The target is the hydrogenase expression protein HupH from Alteromonadaceae.

Target sequence: MTEELIFMTSNAEKTGNVMPLLHQIRHALSQLIERQEQTTIDLRRLPLSASEEAQLEAFLGHGEVKADIQALGDTVLIESRYAGVWLEIHYNEDVEIMGKYVHICTCPPIIKSQPEDMVLSLSNIVSDIHSLSHQSSDETAKED

Starting binder sequence: QNYEYRRRRLEKAIEKLEEEIEELKNKIKALAAELDDDDHDDEDKKEIKEELAEARRKLRIAQYLLQMFIRSLQQQ

The two are predicted to dock like this:
Amino acid sequence: MTEELIFMTSNAEKTGNVMPLLHQIRHALSQLIERQEQTTIDLRRLPLSASEEAQLEAFLGHGEVKADIQALGDTVLIESRYAGVWLEIHYNEDVEIMGKYVHICTCPPIIKSQPEDMVLSLSNIVSDIHSLSHQSSDETAKED
Amino acid sequence: QNYEYRRRRLEKAIEKLEEEIEELKNKIKALAAELDDDDHDDEDKKEIKEELAEARRKLRIAQYLLQMFIRSLQQQ
């Protein structure tokens, strides 16, 4: 069976869920631009066949930005070829998909540095710079 | 079927994340208390601060994942 025939057979028995989803993404992108509204679509909760999921992902394609987060299992972020439309996949330790999302946002929240963490980082950087300057000053004085 | 399987896996992942979050919160509390201890010199405090920063970053990621999984579970 050709790949095209398999797709047509699957689509004929199940509603074409890809087109409504693409329109949902288009609308969400419009709302992001006009109202700065962020949207998350949970792909695992939609009645998508494997063929329909592959069709969606082929449509979205790959942009230039990818991120890997290795904490509490693997998380992969892929910007699609449409700016502001991102694919996020969460894996467990057995490399099973636990979550799969389309985010319509400027930057996915999981990769943003948080203000509280940045304040602590500033304290640590200041302390580390002081330690480095003290060590350098001691070496200069010792030479003198 | 597939829904019930996915729901059970998601519930188990949520339980594991809740346990990890509790462990991280306890670690942060212990590190914060240890930082206030007068017995530590500056080098000890630096190490405690580094561990505190790491634990807080991991907590934030865990809380994000928990929020995502809970939302997935609630959208039935």

Every structure and binding outcome here is a computational prediction, and nothing has been measured.

## Step 1: L65K

L65, on the binder's second helix, rests against the target's H90. Replacing it with lysine is predicted to strengthen binding, and this design becomes the running best. K65 keeps the H90 contact and also hydrogen-bonds to the backbone of the target's loop at A71 and L72. The likely advantage is that its long aliphatic stem substitutes for leucine while its amino group reaches carbonyls that leucine cannot satisfy.

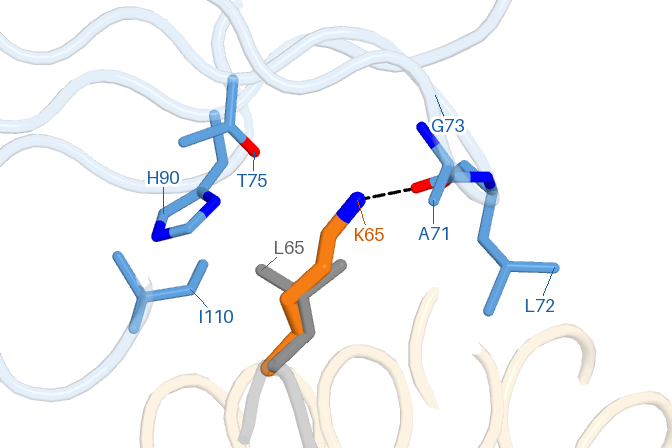
L65K near the target's A71, L72 and H90, with the old side chain gray, the new one orange and target residues blue. Throughout, dashed lines are the polar contacts of just the one model drawn; only those that persist from model to model count as bonds in the text.

## Step 2: K49R/A53L

Earlier in the same helix, K49 only grazes the target's S123 and N124, and A53 lies against its L120. With both substitutions the binder is more likely to bind, by the model, so both are carried forward. R49 lies along the target's L120, S123 and N124 and hydrogen-bonds to N124, while L53 meets D117. The binder's R60 also shifts, trading a salt bridge with the target's D117 for backbone hydrogen bonds at P109 and I110. Larger side chains probably cover this helical patch better, though neither can be credited alone.

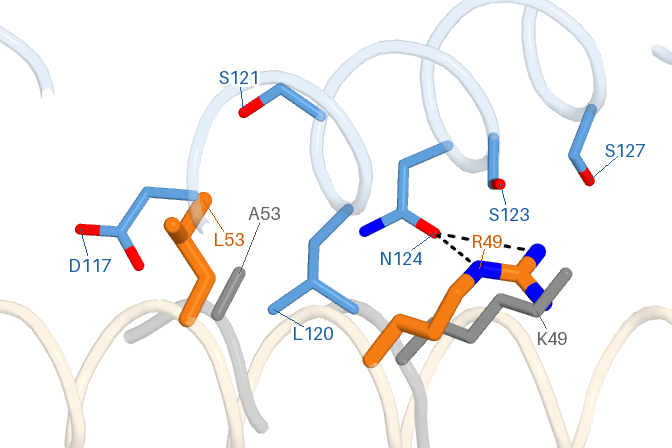
K49R/A53L beside the target's D117, L120, S123 and N124.

## Step 3: L52N

The binder's L52 sits against the target's L120. Asparagine here leaves predicted binding about the same, and the running best stands. N52 finds no stable partner, and the binder's R49 loses contact with L120 and S123. Its R60 regains the salt bridge to the target's D117, which may compensate, or the leucine contact may simply be peripheral.

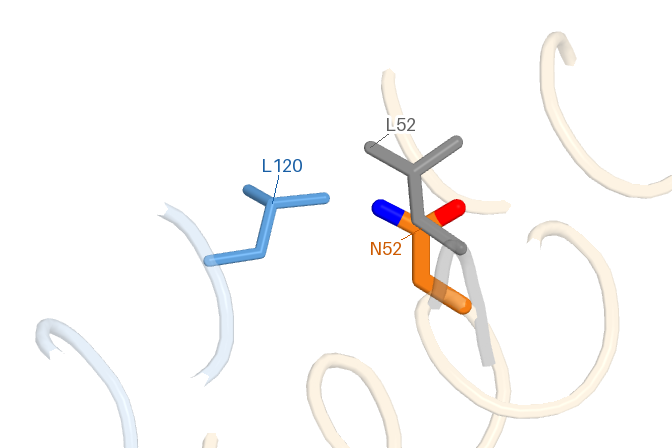
L52N next to the target's L120.

## Step 4: R9Y/E50A

R9, on the binder's first helix, forms a salt bridge with the target's E96, while E50, on the second, sits near the like-charged D128. The pair underperforms in silico and is dropped. Y9 hydrogen-bonds to the target's E96 and touches M98, and A50 just brushes N124. Removing a repulsion should do little harm, so suspicion falls on the lost salt bridge, although this step cannot separate the two.

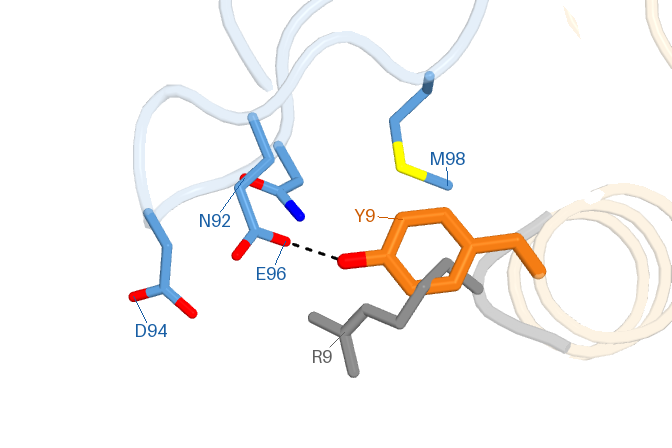
R9Y among the target's N92, D94, E96 and M98.

## Step 5: Q75N

Q75, in the binder's C-terminal tail, leans on the target's R45 and hydrogen-bonds to it. Shortening it to asparagine makes no real difference to expected affinity, and glutamine stays. N75 loses the packing but has a backbone hydrogen bond to R45, suggesting that the tail needs little from this side chain.

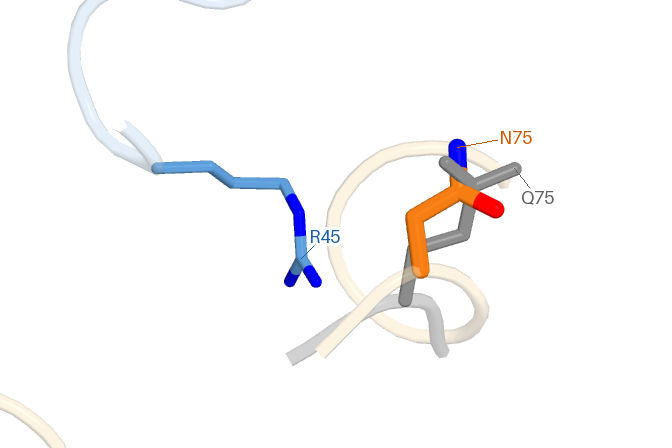
Q75N beside the target's R45.

## Step 6: Y5M/F69L

The binder's Y5 makes only glancing contact with the target's E96, whereas F69 lies across H90 and M98 on the target's sheet. Together the substitutions are expected to reduce affinity, and neither is kept. M5 has no lasting contact, and L69 retains M98 but loses H90. A broad aromatic ring plausibly spans those residues better than leucine, though Y5M may share the responsibility.

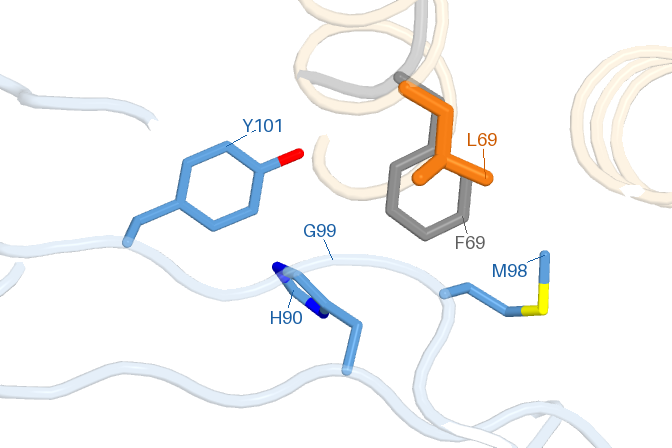
F69L over the target's H90, M98 and Y101.

## Step 7: R57K/Y64H

On the binder's second helix, R57 skims the target's D117, and Y64 hydrogen-bonds to E88 and H103 while packing against E88, H90 and I110. The variant performs about as well in silico as the running best, which is retained. K57 makes no consistent contact. H64 keeps the E88 hydrogen bond and the I110 packing but gives up H103 and H90, so a smaller polar ring may cover the essentials.

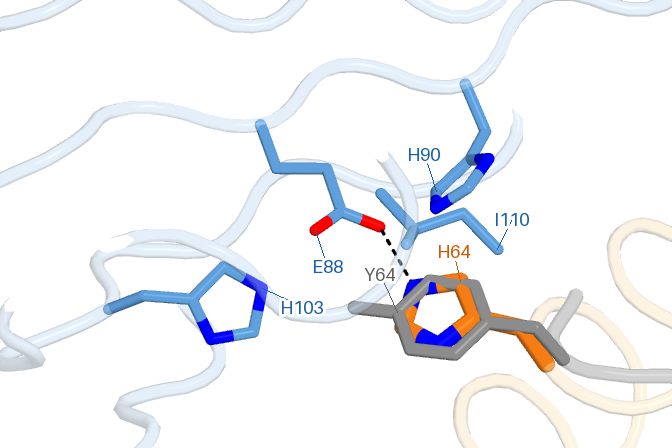
Y64H among the target's E88, H90, H103 and I110.

## Step 8: R9Y

Tyrosine again replaces the binder's R9, the salt-bridge partner of the target's E96, this time alone. The substitution is predicted to weaken binding and is discarded. Y9 hydrogen-bonds to E96 and lies against both E96 and M98, yet these contacts apparently cannot replace a positive charge beside an acidic loop. R9Y could therefore account for the result of step 4 without E50A.

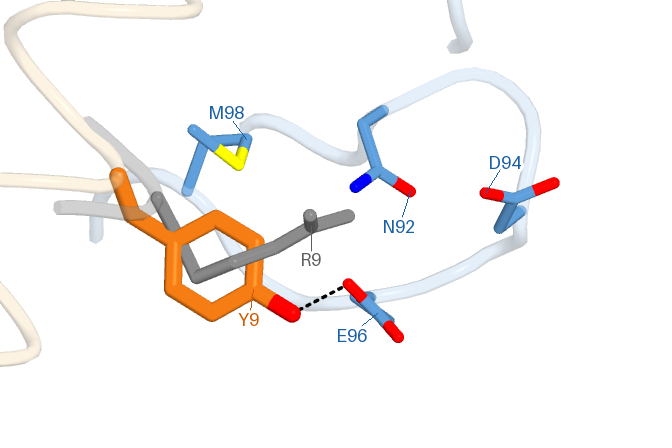
R9Y with the target's D94, E96 and M98.

## Step 9: Q67K/Q75H

The binder's Q67 has no regular partner on the target, and Q75 packs and hydrogen-bonds with the target's R45. By the model, the variant is neither more nor less likely to bind, so the running best is unchanged. K67 remains unengaged, and H75 scarcely reaches R45. As in step 5, the glutamine contact looks dispensable.

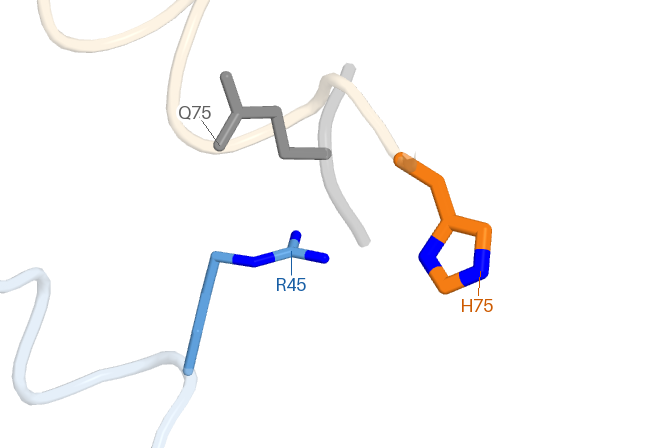
Q75H near the target's R45.

## Step 10: Y3R

Near the binder's N-terminus, Y3 lightly touches the target's P47. Predicted binding holds level with arginine, and the substitution is not adopted. R3 settles on nothing in the target, as one might expect at the rim of the interface.

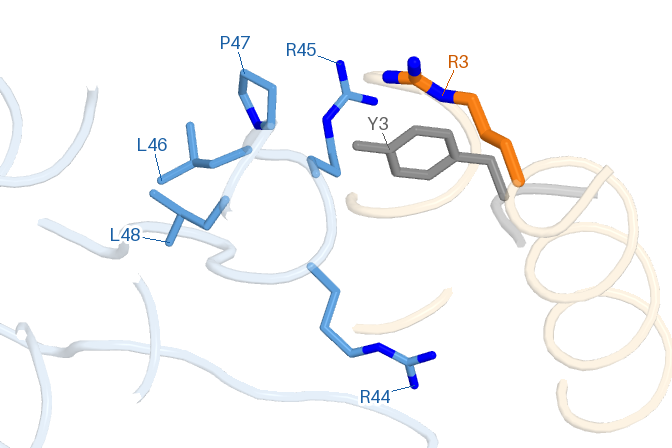
Y3R near the target's R44, R45 and P47.

## Step 11: E20M/E50N

E20, on the binder's first helix, rests on the target's L72, and E50 is close to its D128. Neutralizing both leaves expected affinity essentially unchanged, and neither substitution goes forward. M20 still touches L72, while N50 avoids the repulsion and hydrogen-bonds to the target's N124. The chemistry looks favorable, and the contacts do not explain the absence of a gain.

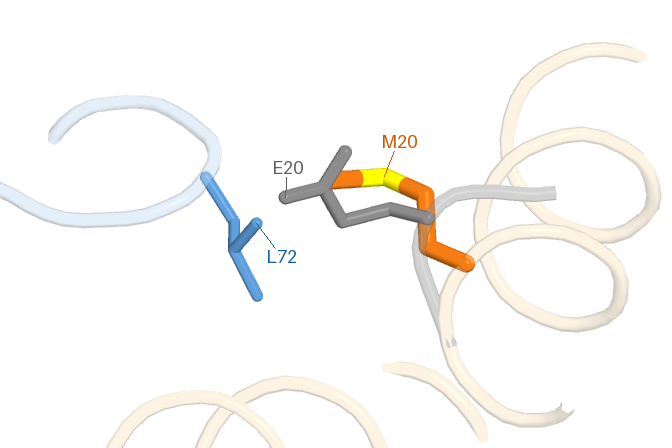
E20M against the target's L72.

## Step 12: R6K/R60A

The binder's R6 lies against the target's R44 despite their shared charge. R60 hydrogen-bonds to the target backbone at P109 and I110 and packs against I110 and Q114. This pair comes out about even in silico, leaving the running best in place. K6 remains near R44 without packing on it, and A60 makes no stable contact. R60's partners vary even when other positions are substituted, so it is probably a mobile side chain that contributes little.

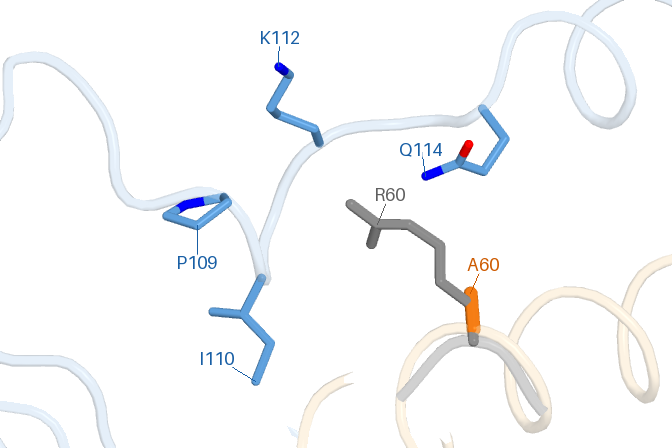
R60A beside the target's P109, I110 and Q114.

## Step 13: K65L/S72V

The binder's K65 hydrogen-bonds to the target backbone at A71 and L72, and S72 hydrogen-bonds to the target's D42 and Y101. Making both hydrophobic gives a design less likely to bind, by the model, and it is set aside. L65 keeps only its H90 contact, V72 hardly touches D42 or Y101, and the binder's M68 loses its backbone hydrogen bond to Y101. The loss of polar anchoring is the likely cause. Step 1 already implicates position 65, so the separate cost of S72V remains uncertain.

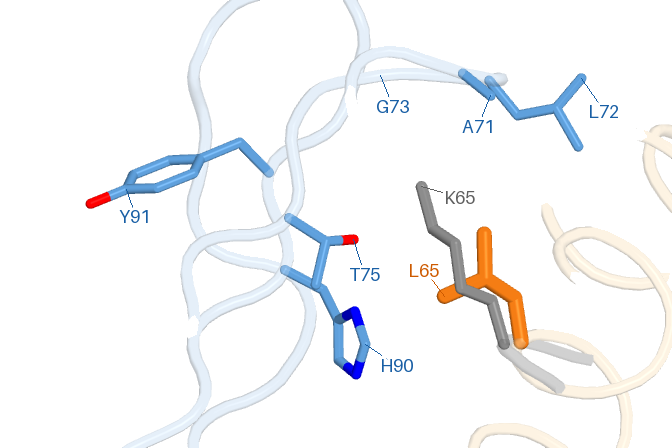
K65L near the target's A71, L72 and H90.

## Step 14: R6W/M68W

The binder's R6 packs against the like-charged target R44, while M68 lies on the target's Y101 and hydrogen-bonds to it through the backbone. Tryptophan at both positions brings no appreciable change in predicted binding, and the running best stays. W6 touches R44 without the repulsion, and W68 keeps the Y101 interactions while extending to the target's T40 and H103. There seems to be room for bulk here, but no reward for it.

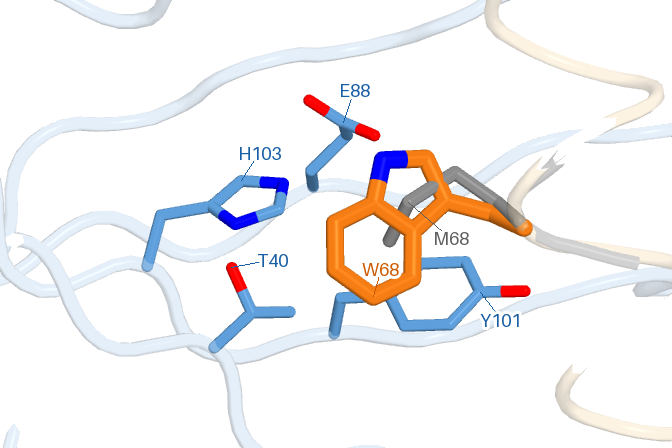
M68W over the target's T40, Y101 and H103.

## Step 15: A13H/E20A

On the binder's first helix, A13 touches the target's M98 and E20 its L72. The combination is expected to enhance affinity and becomes the running best. H13 reaches the target's N92 as well as M98, and A20 retains L72. Elsewhere, the binder's R9 adds a salt bridge to D94, L10 settles against M98, and K65 hydrogen-bonds to T75. The first helix may be seated better as a whole. Histidine is the tempting explanation, since removing the charge at position 20 brought no gain in step 11, but neither substitution is tested alone.

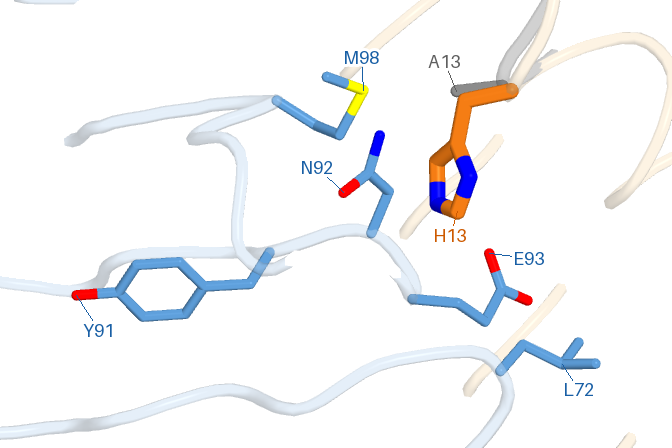
A13H beside the target's N92, E93 and M98.

## Step 16: E50K/R57Q

The binder's E50 still neighbors the target's D128, and R57 is in marginal contact with its D117. The variant roughly matches the running best in silico and is not kept. K50 turns the repulsion into a salt bridge, and Q57 remains marginal. The binder's R49 meanwhile loses its hydrogen bond to the target's N124 and its contact with S123, which may cancel any benefit.

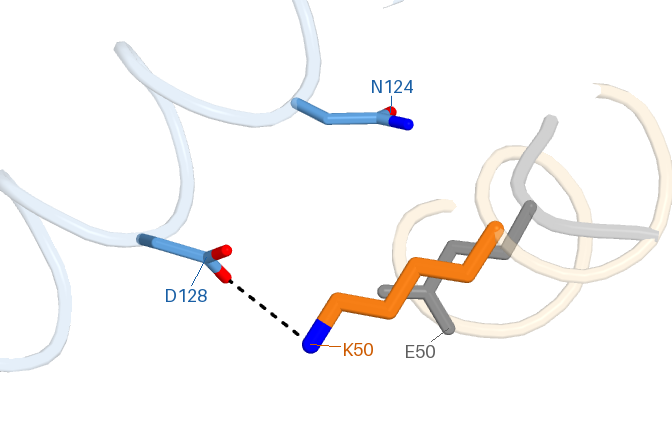
E50K near the target's N124 and D128.

## The final design

The best design overall is that of step 15, carrying A13H/E20A/K49R/A53L/L65K. It is predicted to bind far better than the start, with a confidently modelled interface.

Final binder sequence: QNYEYRRRRLEKHIEKLEEAIEELKNKIKALAAELDDDDHDDEDKKEIREELLEARRKLRIAQYKLQMFIRSLQQQ

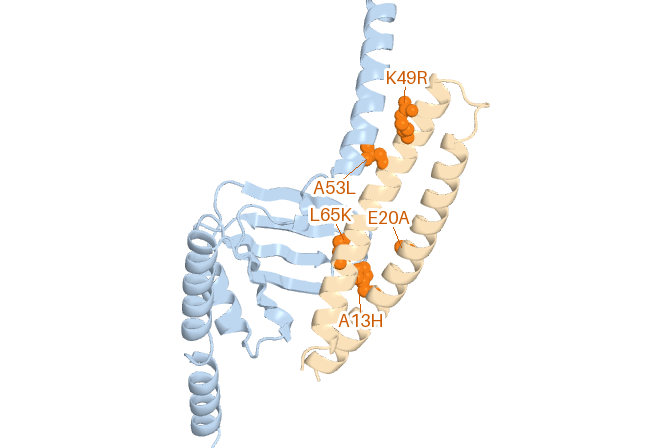
The final complex, with the target pale blue, the binder pale orange and the side chains that differ from the start as orange spheres.

## What this target wants

The predictions most clearly favor two positive side chains on the binder: lysine at 65, reaching the backbone of the target's loop around A71, and arginine at 9, facing the acidic D94 and E96. Leucine at 65 and tyrosine at 9 are both predicted to weaken binding.

With evidence only from paired substitutions, they also favor an aromatic ring at binder position 69 over the target's H90 and M98, and a small hydrogen-bonding residue at 72 for D42 and Y101. The same caveat applies to arginine at 49 with leucine at 53 along the target helix from D117 to N124, and to histidine at 13 with alanine at 20.

Binder positions 3, 6, 50, 52, 57, 60, 64, 67, 68 and 75 tolerate the substitutions tried in the neutral steps, and added bulk or relieved repulsion there brings no predicted gain. Above all, the predictions argue against trading a well-placed charge or hydrogen bond for hydrophobic contact alone.